Designing an antibody against a helix-turn-helix regulator from Bacillus aquiflavi

The target is a helix-turn-helix transcriptional regulator from the bacterium Bacillus aquiflavi, a member of a large class of proteins that typically bind DNA. The sequence used here may be only one domain of it.

Target sequence: MRAWMKKIRINKSLTQEDIAEQCKISRSYYTHIENGTKTPTVPVAKRIANFFDCEWTIFFENERSLEGRNKKNTQKVV

The binder is an antibody Fv, a heavy and a light variable domain. Residues are numbered sequentially along each chain, not by an antibody numbering scheme.

Starting design: VH: EVQLVESGGGLVQPGGSLRLSCAASGFSISSSLIHWVRQAPGKGLEWVAVIFTKYGFTAYADSVKGRFTISADTSKNTAYLQMNSLRAEDTAVYYCARYDTKGPSGFDYWGQGTLVTVSS VL: DIQMTQSPSSLSASVGDRVTITCRASQDIESELAWYQQKPGKAPKLLIYSADNLQSGVPSRFSGSGSGTDFTLTISSLQPEDFATYYCQQLYTLAFTFGQGTKVEIK

Backbone model:
């Protein structure tokens, strides 16, 4: 579960479909990424990260990091 | 200047172990992905493993999963490849390479390689 | 894993020839493809990234094209220092797999 993505999306008052359209992916694929059941491909990771104003490498973290992740990973790492 | 230097290669018997080092200079490994790529004599390049220390991320090729462990010591700016249960097919030159997350989408710097020979 | 298949496996050419090497991915990788040059006893050198971007310091006679599944490296006028083995690599998803290589030899 990538709870940090949901928090950002809710704070922006956006649906999963809204973000999927901006990132040129299906809503279903976005949902799997947000739920943590899929790791995005590199170009999808970069498109989502640009939209969320975070580093794209955040999507390539281990399972334990996903559970502990919160708003700290949105923009200010590096 | 960006540099990567591999060390730790040598001759080892099947079933043995070796630890390779990849010492980096000119950049911090904490902000890059460090990859290991190997090349068997006369053969092509084979991706082996990656580490991104910032988030504790690692991944491995199926051919080495369970036998090889990639790690890093950011205080020494060095990545490592622990190779256990070595087989003859692991004989190769081992390169470490940098993927700069803010640069070209490719491996822009490579070390010169270290030879691992697995033979009786 | 995404399989990368290069064609041809080897070729012979003369200085001044136009050389074309192809790389096919087993699935759509958008433009996430890199090309490398490797000379005997040396590490690979990045030539092209993101299918068609020339890496800093690489001569302009090298160019890349393609997207999706089919990609091409072109050397417009082969030079003596270009006799080497060339590899493609996908950087679309892990594992970042390589093609098997194309050896470019003197005629």
């Amino acid at each position: 579960m990538r709870a940090w993505m949901k928090k950002i999306r809710i704070n922006k008052s956006l649906t999963q479909e809204d973000i999927a359209e901006q990132c040129k992916i299906s809503r279903s694929y976005y949902t799997h990424i947000e739920n943590g059941t899929k790791t995005p491909t590199v170009p999808v990771a970069k498109r989502i990260a640009n939209f969320f104003d975070c580093e794209w490498t955040i999507f390539f973290e281990n399972e334990r990091s996903l559970e502990g992740r919160n708003k700290k990973n949105t923009q200010k790492v590096v | 200047e960006v540099q990567l230097v591999e060390s730790g290669g040598g001759l080892v018997q099947p079933g043995g172990s070796l630890r390779l080092s990849c010492a980096a200079s000119g950049f911090s490994i904490s902000s890059s992905l460090i990859h290991w790529v190997r090349q068997a004599p006369g053969k092509g390049l084979e991706w082996v493993a990656v580490i991104f220390t910032k988030y504790g991320f690692t991944a491995y090729a199926d051919s080495v999963k369970g036998r090889f462990t990639i790690s890093a010591d950011t205080s020494k700016n060095t990545a490592y490849l622990q190779m256990n249960s070595l087989r003859a097919e692991d004989t190769a030159v081992y390169y470490c390479a940098r993927y700069d997350t803010k640069g070209p989408s490719g491996f822009d710097y490579w070390g010169q390689g270290t030879l691992v020979t697995v033979s009786s | 894993d995404i399989q990368m298949t290069q064609s041809p496996s080897s070729l012979s050419a003369s200085v001044g020839d136009r050389v074309t090497i192809t790389c096919r991915a087993s699935q759509d990788i958008e433009s996430e493809l890199a090309w490398y040059q490797q000379k005997p006893g040396k590490a690979p050198k990045l030539l092209i990234y993101s299918a068609d971007n020339l890496q800093s310091g690489v001569p302009s006679r090298f160019s890349g094209s393609g997207s999706g599944t089919d990609f091409t490296l072109t050397i417009s006028s082969l030079q003596p220092e270009d006799f080497a083995t060339y590899y493609c690599q996908q950087l679309y998803t892990l594992a970042f797999t390589f093609g098997q290589g194309t050896k470019v030899e003197i005629k």

The site on the target has two neighboring parts. One runs from T41 to R47, where V42, P43 and V44 offer a mostly greasy surface and K46 and R47 add positive charge. The other runs from E55 to N62, where the aromatic rings of W56 and F60 sit among the acids E55 and E61.

In the starting design the heavy chain covers the second part. In CDR-H2, K54 forms a salt bridge with E55, F52 and Y55 lie against T57, and F57 meets F60 and E61. In CDR-H3, Y99 and T101 cover W56. The light chain takes the first part: E30 pairs with R47 and touches P43, E32 and Y92 also contact P43, and F96 rests on V42. Every structure here, and every verdict on binding, is a computed prediction that no experiment has checked.

The first mutant carries heavy F57Q, in CDR-H2. The phenylalanine lies against target F60 and E61. In our computational screen, F57Q was predicted to leave binding about unchanged, so the starting design remains the incumbent. The glutamine still touches F60 and E61. Nearby, heavy F52 picks up a contact with F60, while the backbone hydrogen bond from heavy G56 to N62 disappears. Those changes may roughly offset each other.

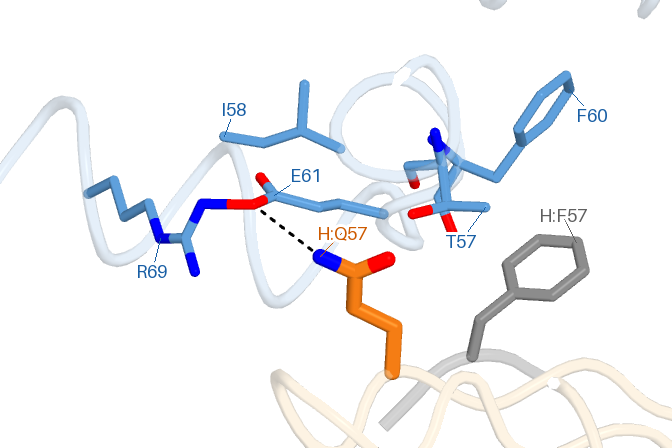
Close-up of heavy F57Q, with the old side chain in gray, the new one in orange and target residues T57, I58, F60, E61 and R69 in blue. Here and below, any dashes link polar atoms that lie close in one sampled model; only those that persist from model to model count as bonds in the text.

Heavy S32D places a negative charge in CDR-H1, where the serine has no steady contact with the target. As a result of S32D, predicted affinity holds at about the same level, and the incumbent stays as it was. The aspartate finds no steady partner either, which probably explains why so little changes.

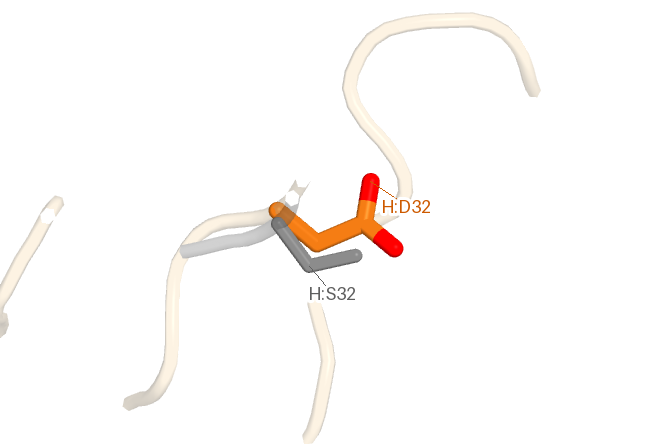
Close-up of heavy S32D, where no target residue is close enough to be drawn.

Heavy Y55R returns to CDR-H2. The tyrosine touches target T57, I58 and E61, and its backbone makes a hydrogen bond to S65. As for Y55R, the binder ends up binding better in the prediction, and this mutant becomes the new incumbent. The arginine keeps all three side-chain neighbors and adds a salt bridge with E55, although the backbone bond to S65 is no longer seen. A positive charge among the acids of this patch is a likely reason for the gain.

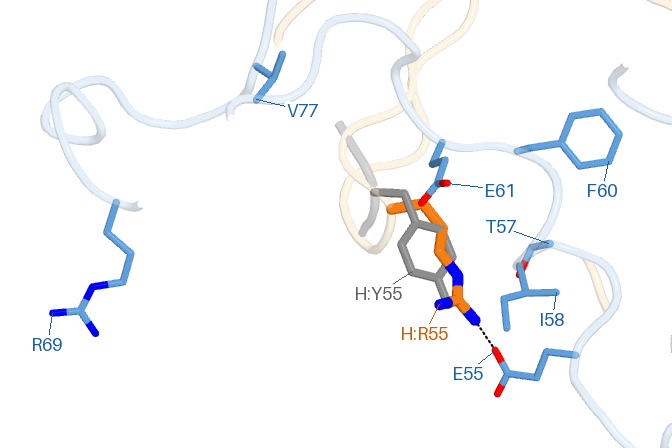
Close-up of heavy Y55R, with target residues E55, T57, I58, F60, E61, R69 and V77.

With R55 in place, heavy F57I tries a branched aliphatic side chain where the phenylalanine meets F60 and E61. In our computational screen, F57I was predicted to leave binding about unchanged, so the phenylalanine stays. The isoleucine still rests on F60 but loses E61, and the whole pose shifts. Greasy contact with F60 is retained, which may be enough to hold the level.

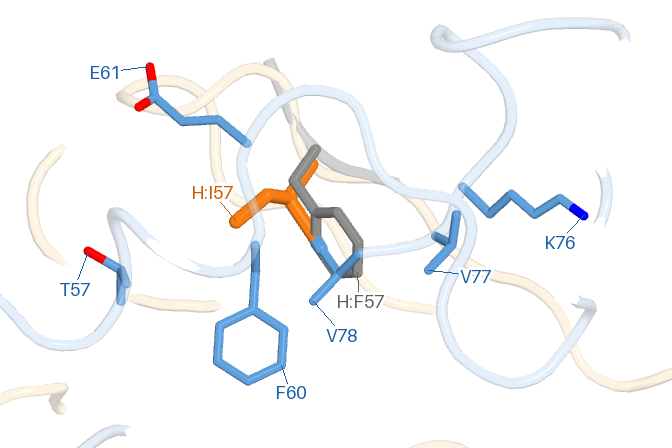
Close-up of heavy F57I, with the old binder laid onto the new pose and target residues T57, F60, E61, K76, V77 and V78.

Heavy S32R puts a long, positively charged side chain at the CDR-H1 position that has no steady target contact. As a result of S32R, predicted affinity holds, and the incumbent is kept. The pose moves somewhat, yet the arginine makes no steady contact of its own. As with the aspartate, the position seems too remote for its charge to matter much.

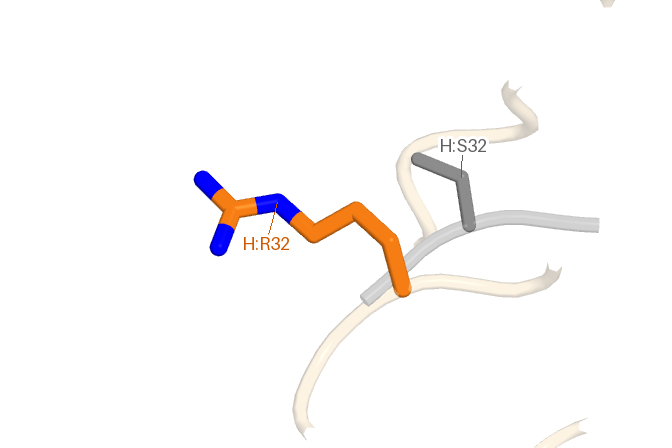
Close-up of heavy S32R, where no target residue is close enough to be drawn.

Heavy Y99R changes the middle of the heavy-chain footprint, in CDR-H3. In the incumbent, the tyrosine lies against target W56 and makes a hydrogen bond to K46. As for Y99R, the binder ends up binding far worse in the prediction, and Y99 is retained. The model no longer finds a placement it can trust, so there are no new contacts to interpret. The likely cost is the loss of an aromatic ring beside W56, perhaps made worse by a positive charge near K46.

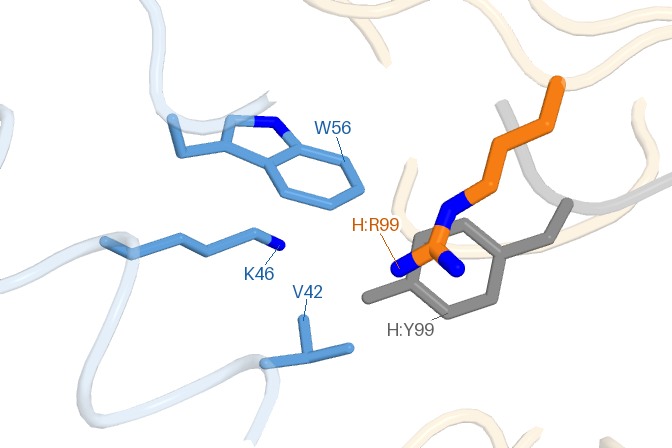
Close-up of heavy Y99R, with target residues V42, K46 and W56.

Heavy F57W offers a larger aromatic ring at the CDR-H2 position facing F60 and E61. In our computational screen, F57W was predicted to weaken binding, and the incumbent keeps its phenylalanine. The tryptophan touches both of the same residues and even gains a hydrogen bond to the backbone of E61, but the pose shifts. The added bulk may be hard to accommodate, though the contacts alone do not show why the mutant loses ground.

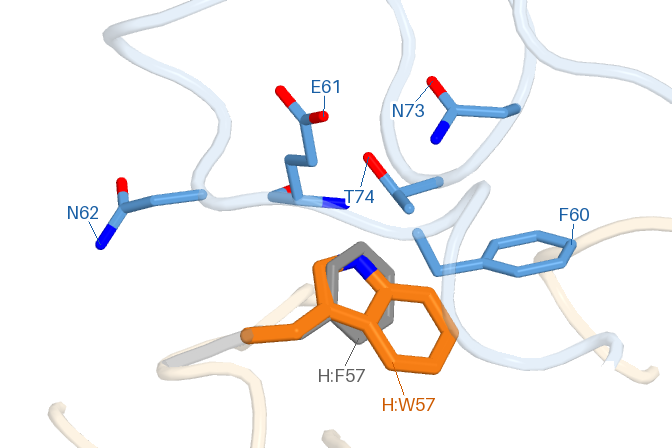
Close-up of heavy F57W, with the old binder laid onto the new pose and target residues F60, E61, N62, N73 and T74.

Light E30G moves to CDR-L1. The glutamate forms a salt bridge with target R47 and also lies against P43; glycine removes the side chain altogether. As a result of E30G, predicted affinity falls sharply, so E30 stays. No reliable pose emerges for the mutant. Losing the negative charge opposite R47 is the plainest explanation.

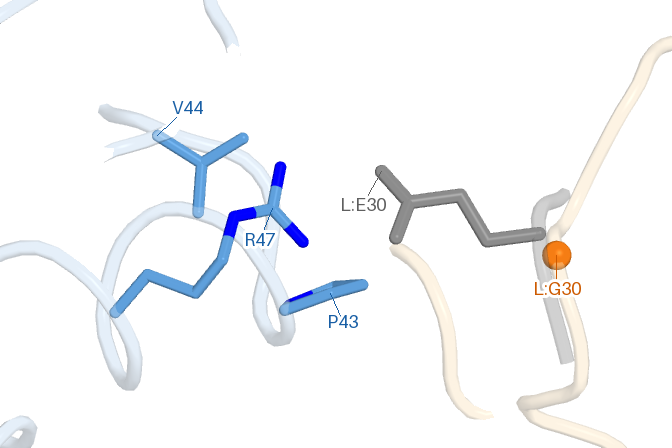
Close-up of light E30G, with target residues P43, V44 and R47.

Light E30F tests the same position with a large, greasy ring in place of the acid that pairs with R47 and touches P43. As for E30F, the binder ends up binding far worse in the prediction, and the incumbent is unchanged. Again the model gives no dependable placement. Bulk that could in principle cover P43 does not rescue the design, which fits the idea that the charge facing R47 is what counts.

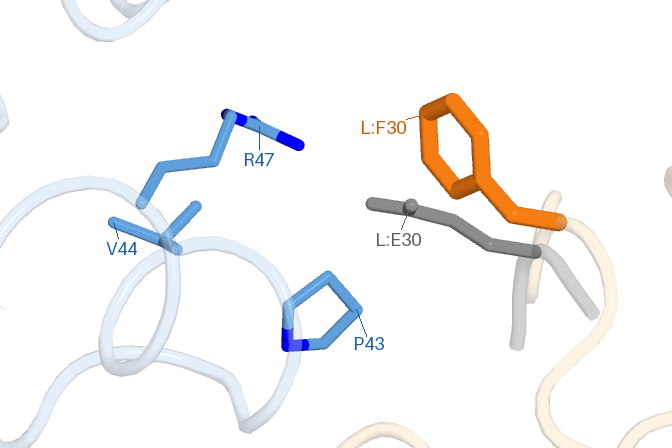
Close-up of light E30F, with target residues P43, V44 and R47.

Light E32F makes the same kind of exchange two residues along in CDR-L1, where the glutamate lies against P43 without a salt bridge. In our computational screen, E32F was predicted to weaken binding severely, so E32 remains. The mutant has no credible pose. The incumbent's contact with P43 does not account for so large a drop; losing an acid from a binder surface that faces positively charged target residues may contribute.

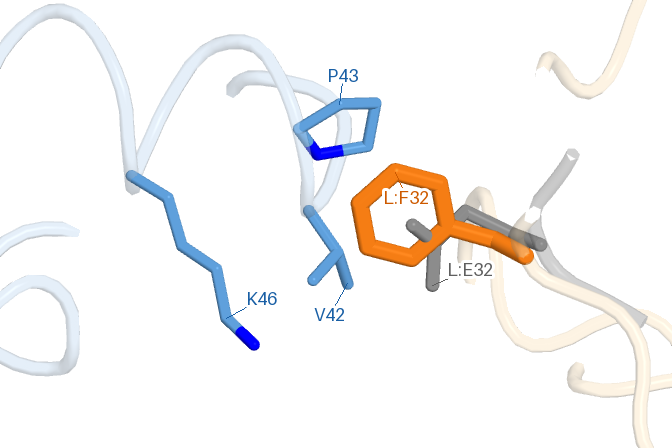
Close-up of light E32F, with target residues V42, P43 and K46.

Light Y92R turns to CDR-L3. The tyrosine touches target T41 and P43, while its backbone shares a hydrogen bond with the backbone of V42. As a result of Y92R, predicted affinity holds at about the same level, and Y92 stays in the incumbent. The arginine preserves all of these contacts even though the pose shifts. That continuity fits the flat result.

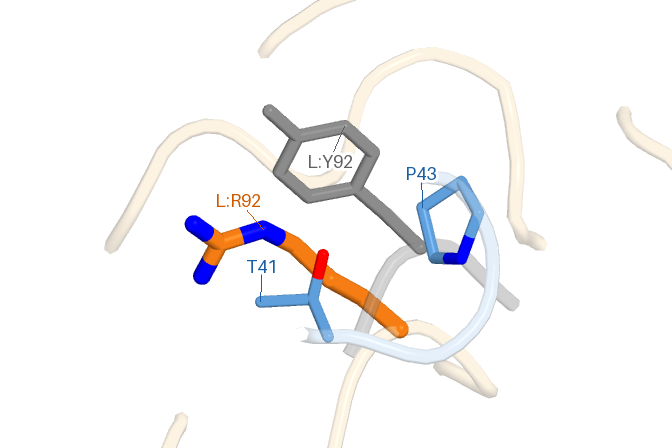
Close-up of light Y92R, with target residues T41 and P43.

Light Y92N puts a much smaller polar side chain at that same position, against T41 and P43. As for Y92N, the binder ends up binding better in the prediction, and the mutant becomes the incumbent, now carrying heavy R55 and light N92. The asparagine keeps the neighbors and the backbone bond to V42 that the tyrosine had. The listed contacts are therefore identical and do not explain the gain; a compact side chain may simply suit this spot better than a long one.

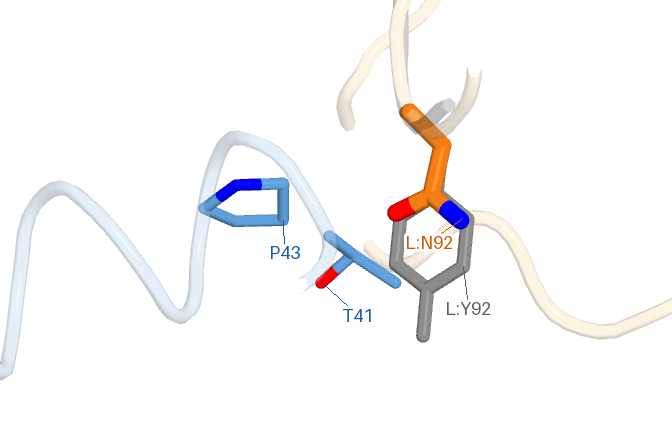
Close-up of light Y92N, with target residues T41 and P43.

Heavy F57Y adds a hydroxyl group to the ring that faces F60 and E61. In our computational screen, F57Y was predicted to leave binding about unchanged, so F57 is kept. The tyrosine touches the same two residues in a shifted pose, with no new polar contact. Since the ring is much the same size, a similar result is unsurprising.

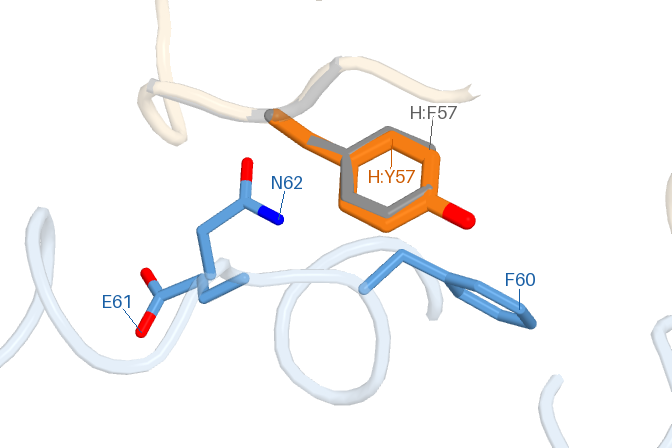
Close-up of heavy F57Y, with the old binder laid onto the new pose and target residues F60, E61 and N62.

Light L91K changes a CDR-L3 residue at the edge of the interface, where the leucine only grazes V42. As a result of L91K, predicted affinity decreases, and the leucine stays. The lysine has the same faint contact with V42. A charged group is probably less at ease than a greasy one in this position.

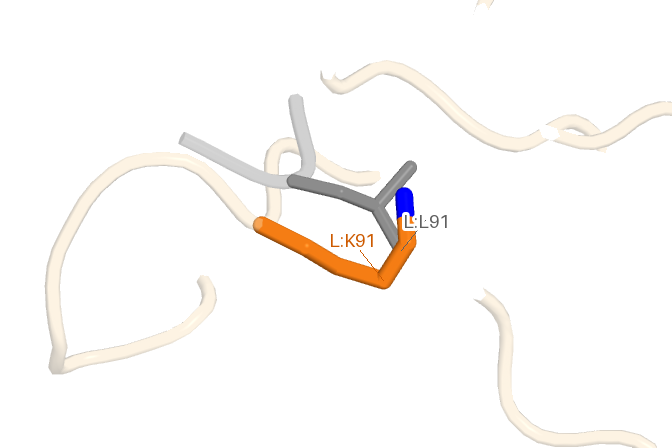
Close-up of light L91K, where no target residue is close enough to be drawn.

Light L91E brings the opposite charge to the position that grazes V42. As for L91E, the binder ends up binding far worse in the prediction, and the incumbent stands. The pose shifts, and the glutamate has only a marginal contact, now with T41. Because lysine also does worse here, the sign of the charge cannot be the whole story; the loss of a greasy side chain fits both mutants.

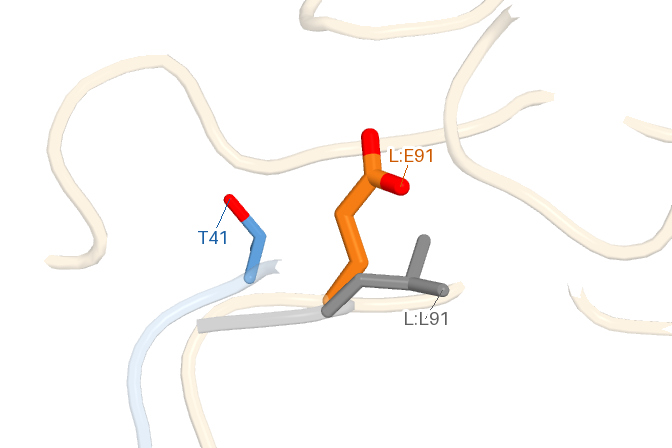
Close-up of light L91E, with the old binder laid onto the new pose and target residue T41.

Light L91V keeps the position greasy but trims the side chain that grazes V42. In our computational screen, L91V was predicted to leave binding about unchanged, so L91 is retained. Valine makes the same slight contact, the pose moves, and heavy S105 gains a hydrogen bond to K46. Keeping the side chain nonpolar may be why this mutant holds its level.

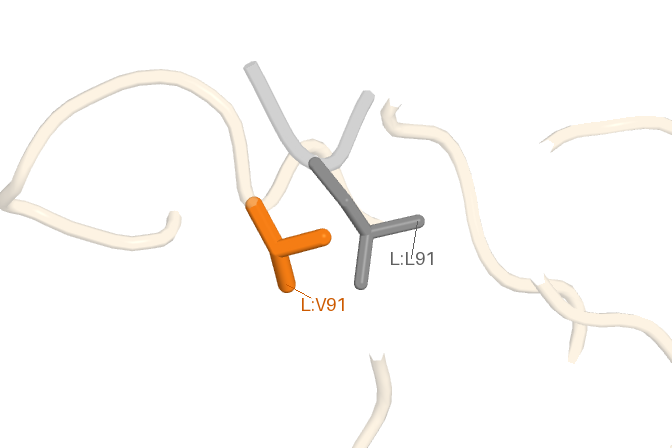
Close-up of light L91V, where no target residue is close enough to be drawn.

Heavy Y99E goes back to the CDR-H3 tyrosine that lies on W56 and hydrogen-bonds to K46, this time with an acid. As a result of Y99E, predicted affinity decreases, and Y99 is kept. The glutamate has only a faint contact with K46 and none with W56. The pose shifts: heavy L33 moves onto W56, but heavy T101 leaves it, and heavy R55 loses its salt bridge with E55. Since both arginine and glutamate do worse here, the missing aromatic ring is a more consistent explanation than charge.

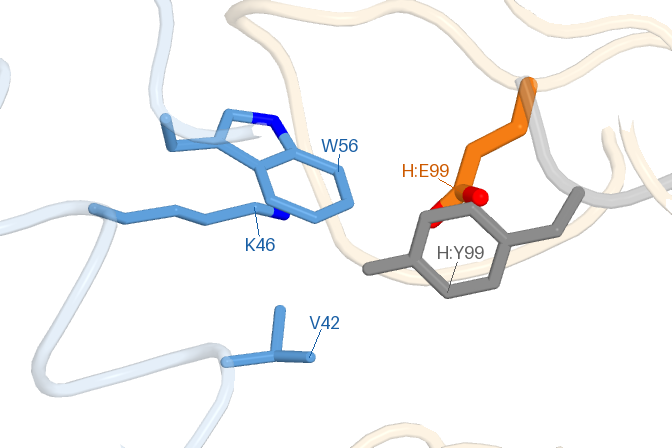
Close-up of heavy Y99E, with target residues V42, K46 and W56.

Light L94F places an aromatic ring in CDR-L3, where the leucine makes only a glancing contact with F60. As for L94F, the binder ends up binding better in the prediction, and the mutant replaces the incumbent. The phenylalanine now lies firmly against F60. Greater contact between two aromatic side chains is the likely reason.

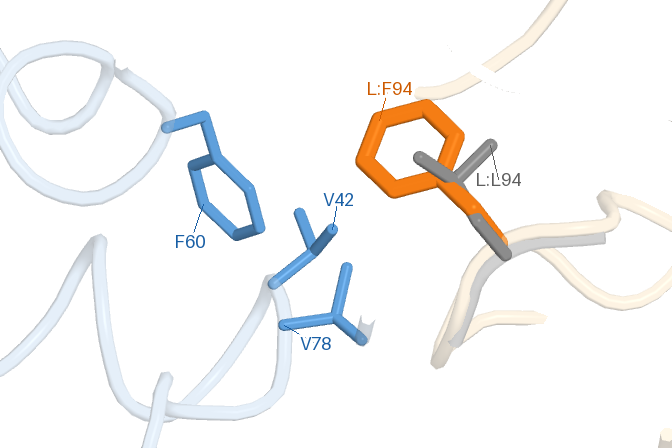
Close-up of light L94F, with the old binder laid onto the new pose and target residues V42, F60 and V78.

That mutant is the best design overall. It combines three replacements, heavy Y55R, light Y92N and light L94F, and is predicted to bind far better than the starting design.

Final design: VH: EVQLVESGGGLVQPGGSLRLSCAASGFSISSSLIHWVRQAPGKGLEWVAVIFTKRGFTAYADSVKGRFTISADTSKNTAYLQMNSLRAEDTAVYYCARYDTKGPSGFDYWGQGTLVTVSS VL: DIQMTQSPSSLSASVGDRVTITCRASQDIESELAWYQQKPGKAPKLLIYSADNLQSGVPSRFSGSGSGTDFTLTISSLQPEDFATYYCQQLNTFAFTFGQGTKVEIK

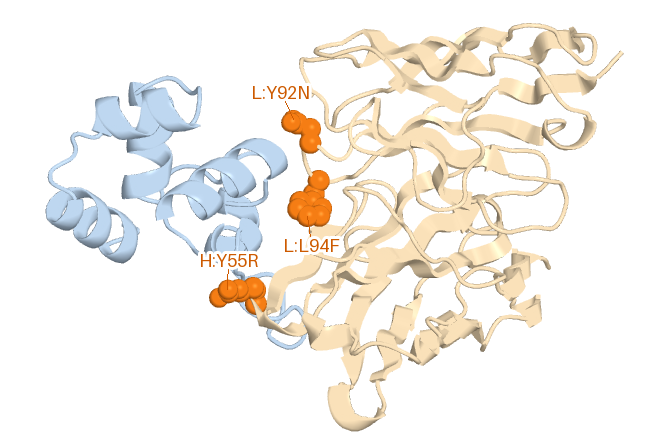
The whole final complex, with the target in pale blue, the binder in pale orange and the side chains that differ from the start as orange spheres.

In the final model, heavy R55 forms salt bridges with both E55 and E61 and a hydrogen bond to T57, while heavy K54 also pairs with E55. Light F94 and heavy F57 both rest on F60.

What does this target want from a binder? Over its acidic stretch, the predictions favor positive charge, with arginine at heavy 55 beside the lysine already at 54. Over W56 and K46, they favor keeping tyrosine at heavy 99, since neither charged replacement holds up. Over R47 and P43, they favor glutamate at light 30; both removing the side chain and swapping it for a greasy ring are predicted to be very costly. Glutamate at light 32 also looks worth keeping, though only phenylalanine was tried there and the reason is unclear.

Around F60, an aromatic ring at light 94 is favored. Heavy 57 is more forgiving: glutamine, isoleucine and tyrosine all score about level with phenylalanine, and only the bulkier tryptophan falls behind. At light 92, asparagine is preferred to tyrosine, while arginine brings no gain, for reasons the contacts do not reveal. Light 91 should stay greasy, as leucine or valine, and free of charge. Heavy 32 seems to have little influence, so effort is better spent where side chains actually meet the target.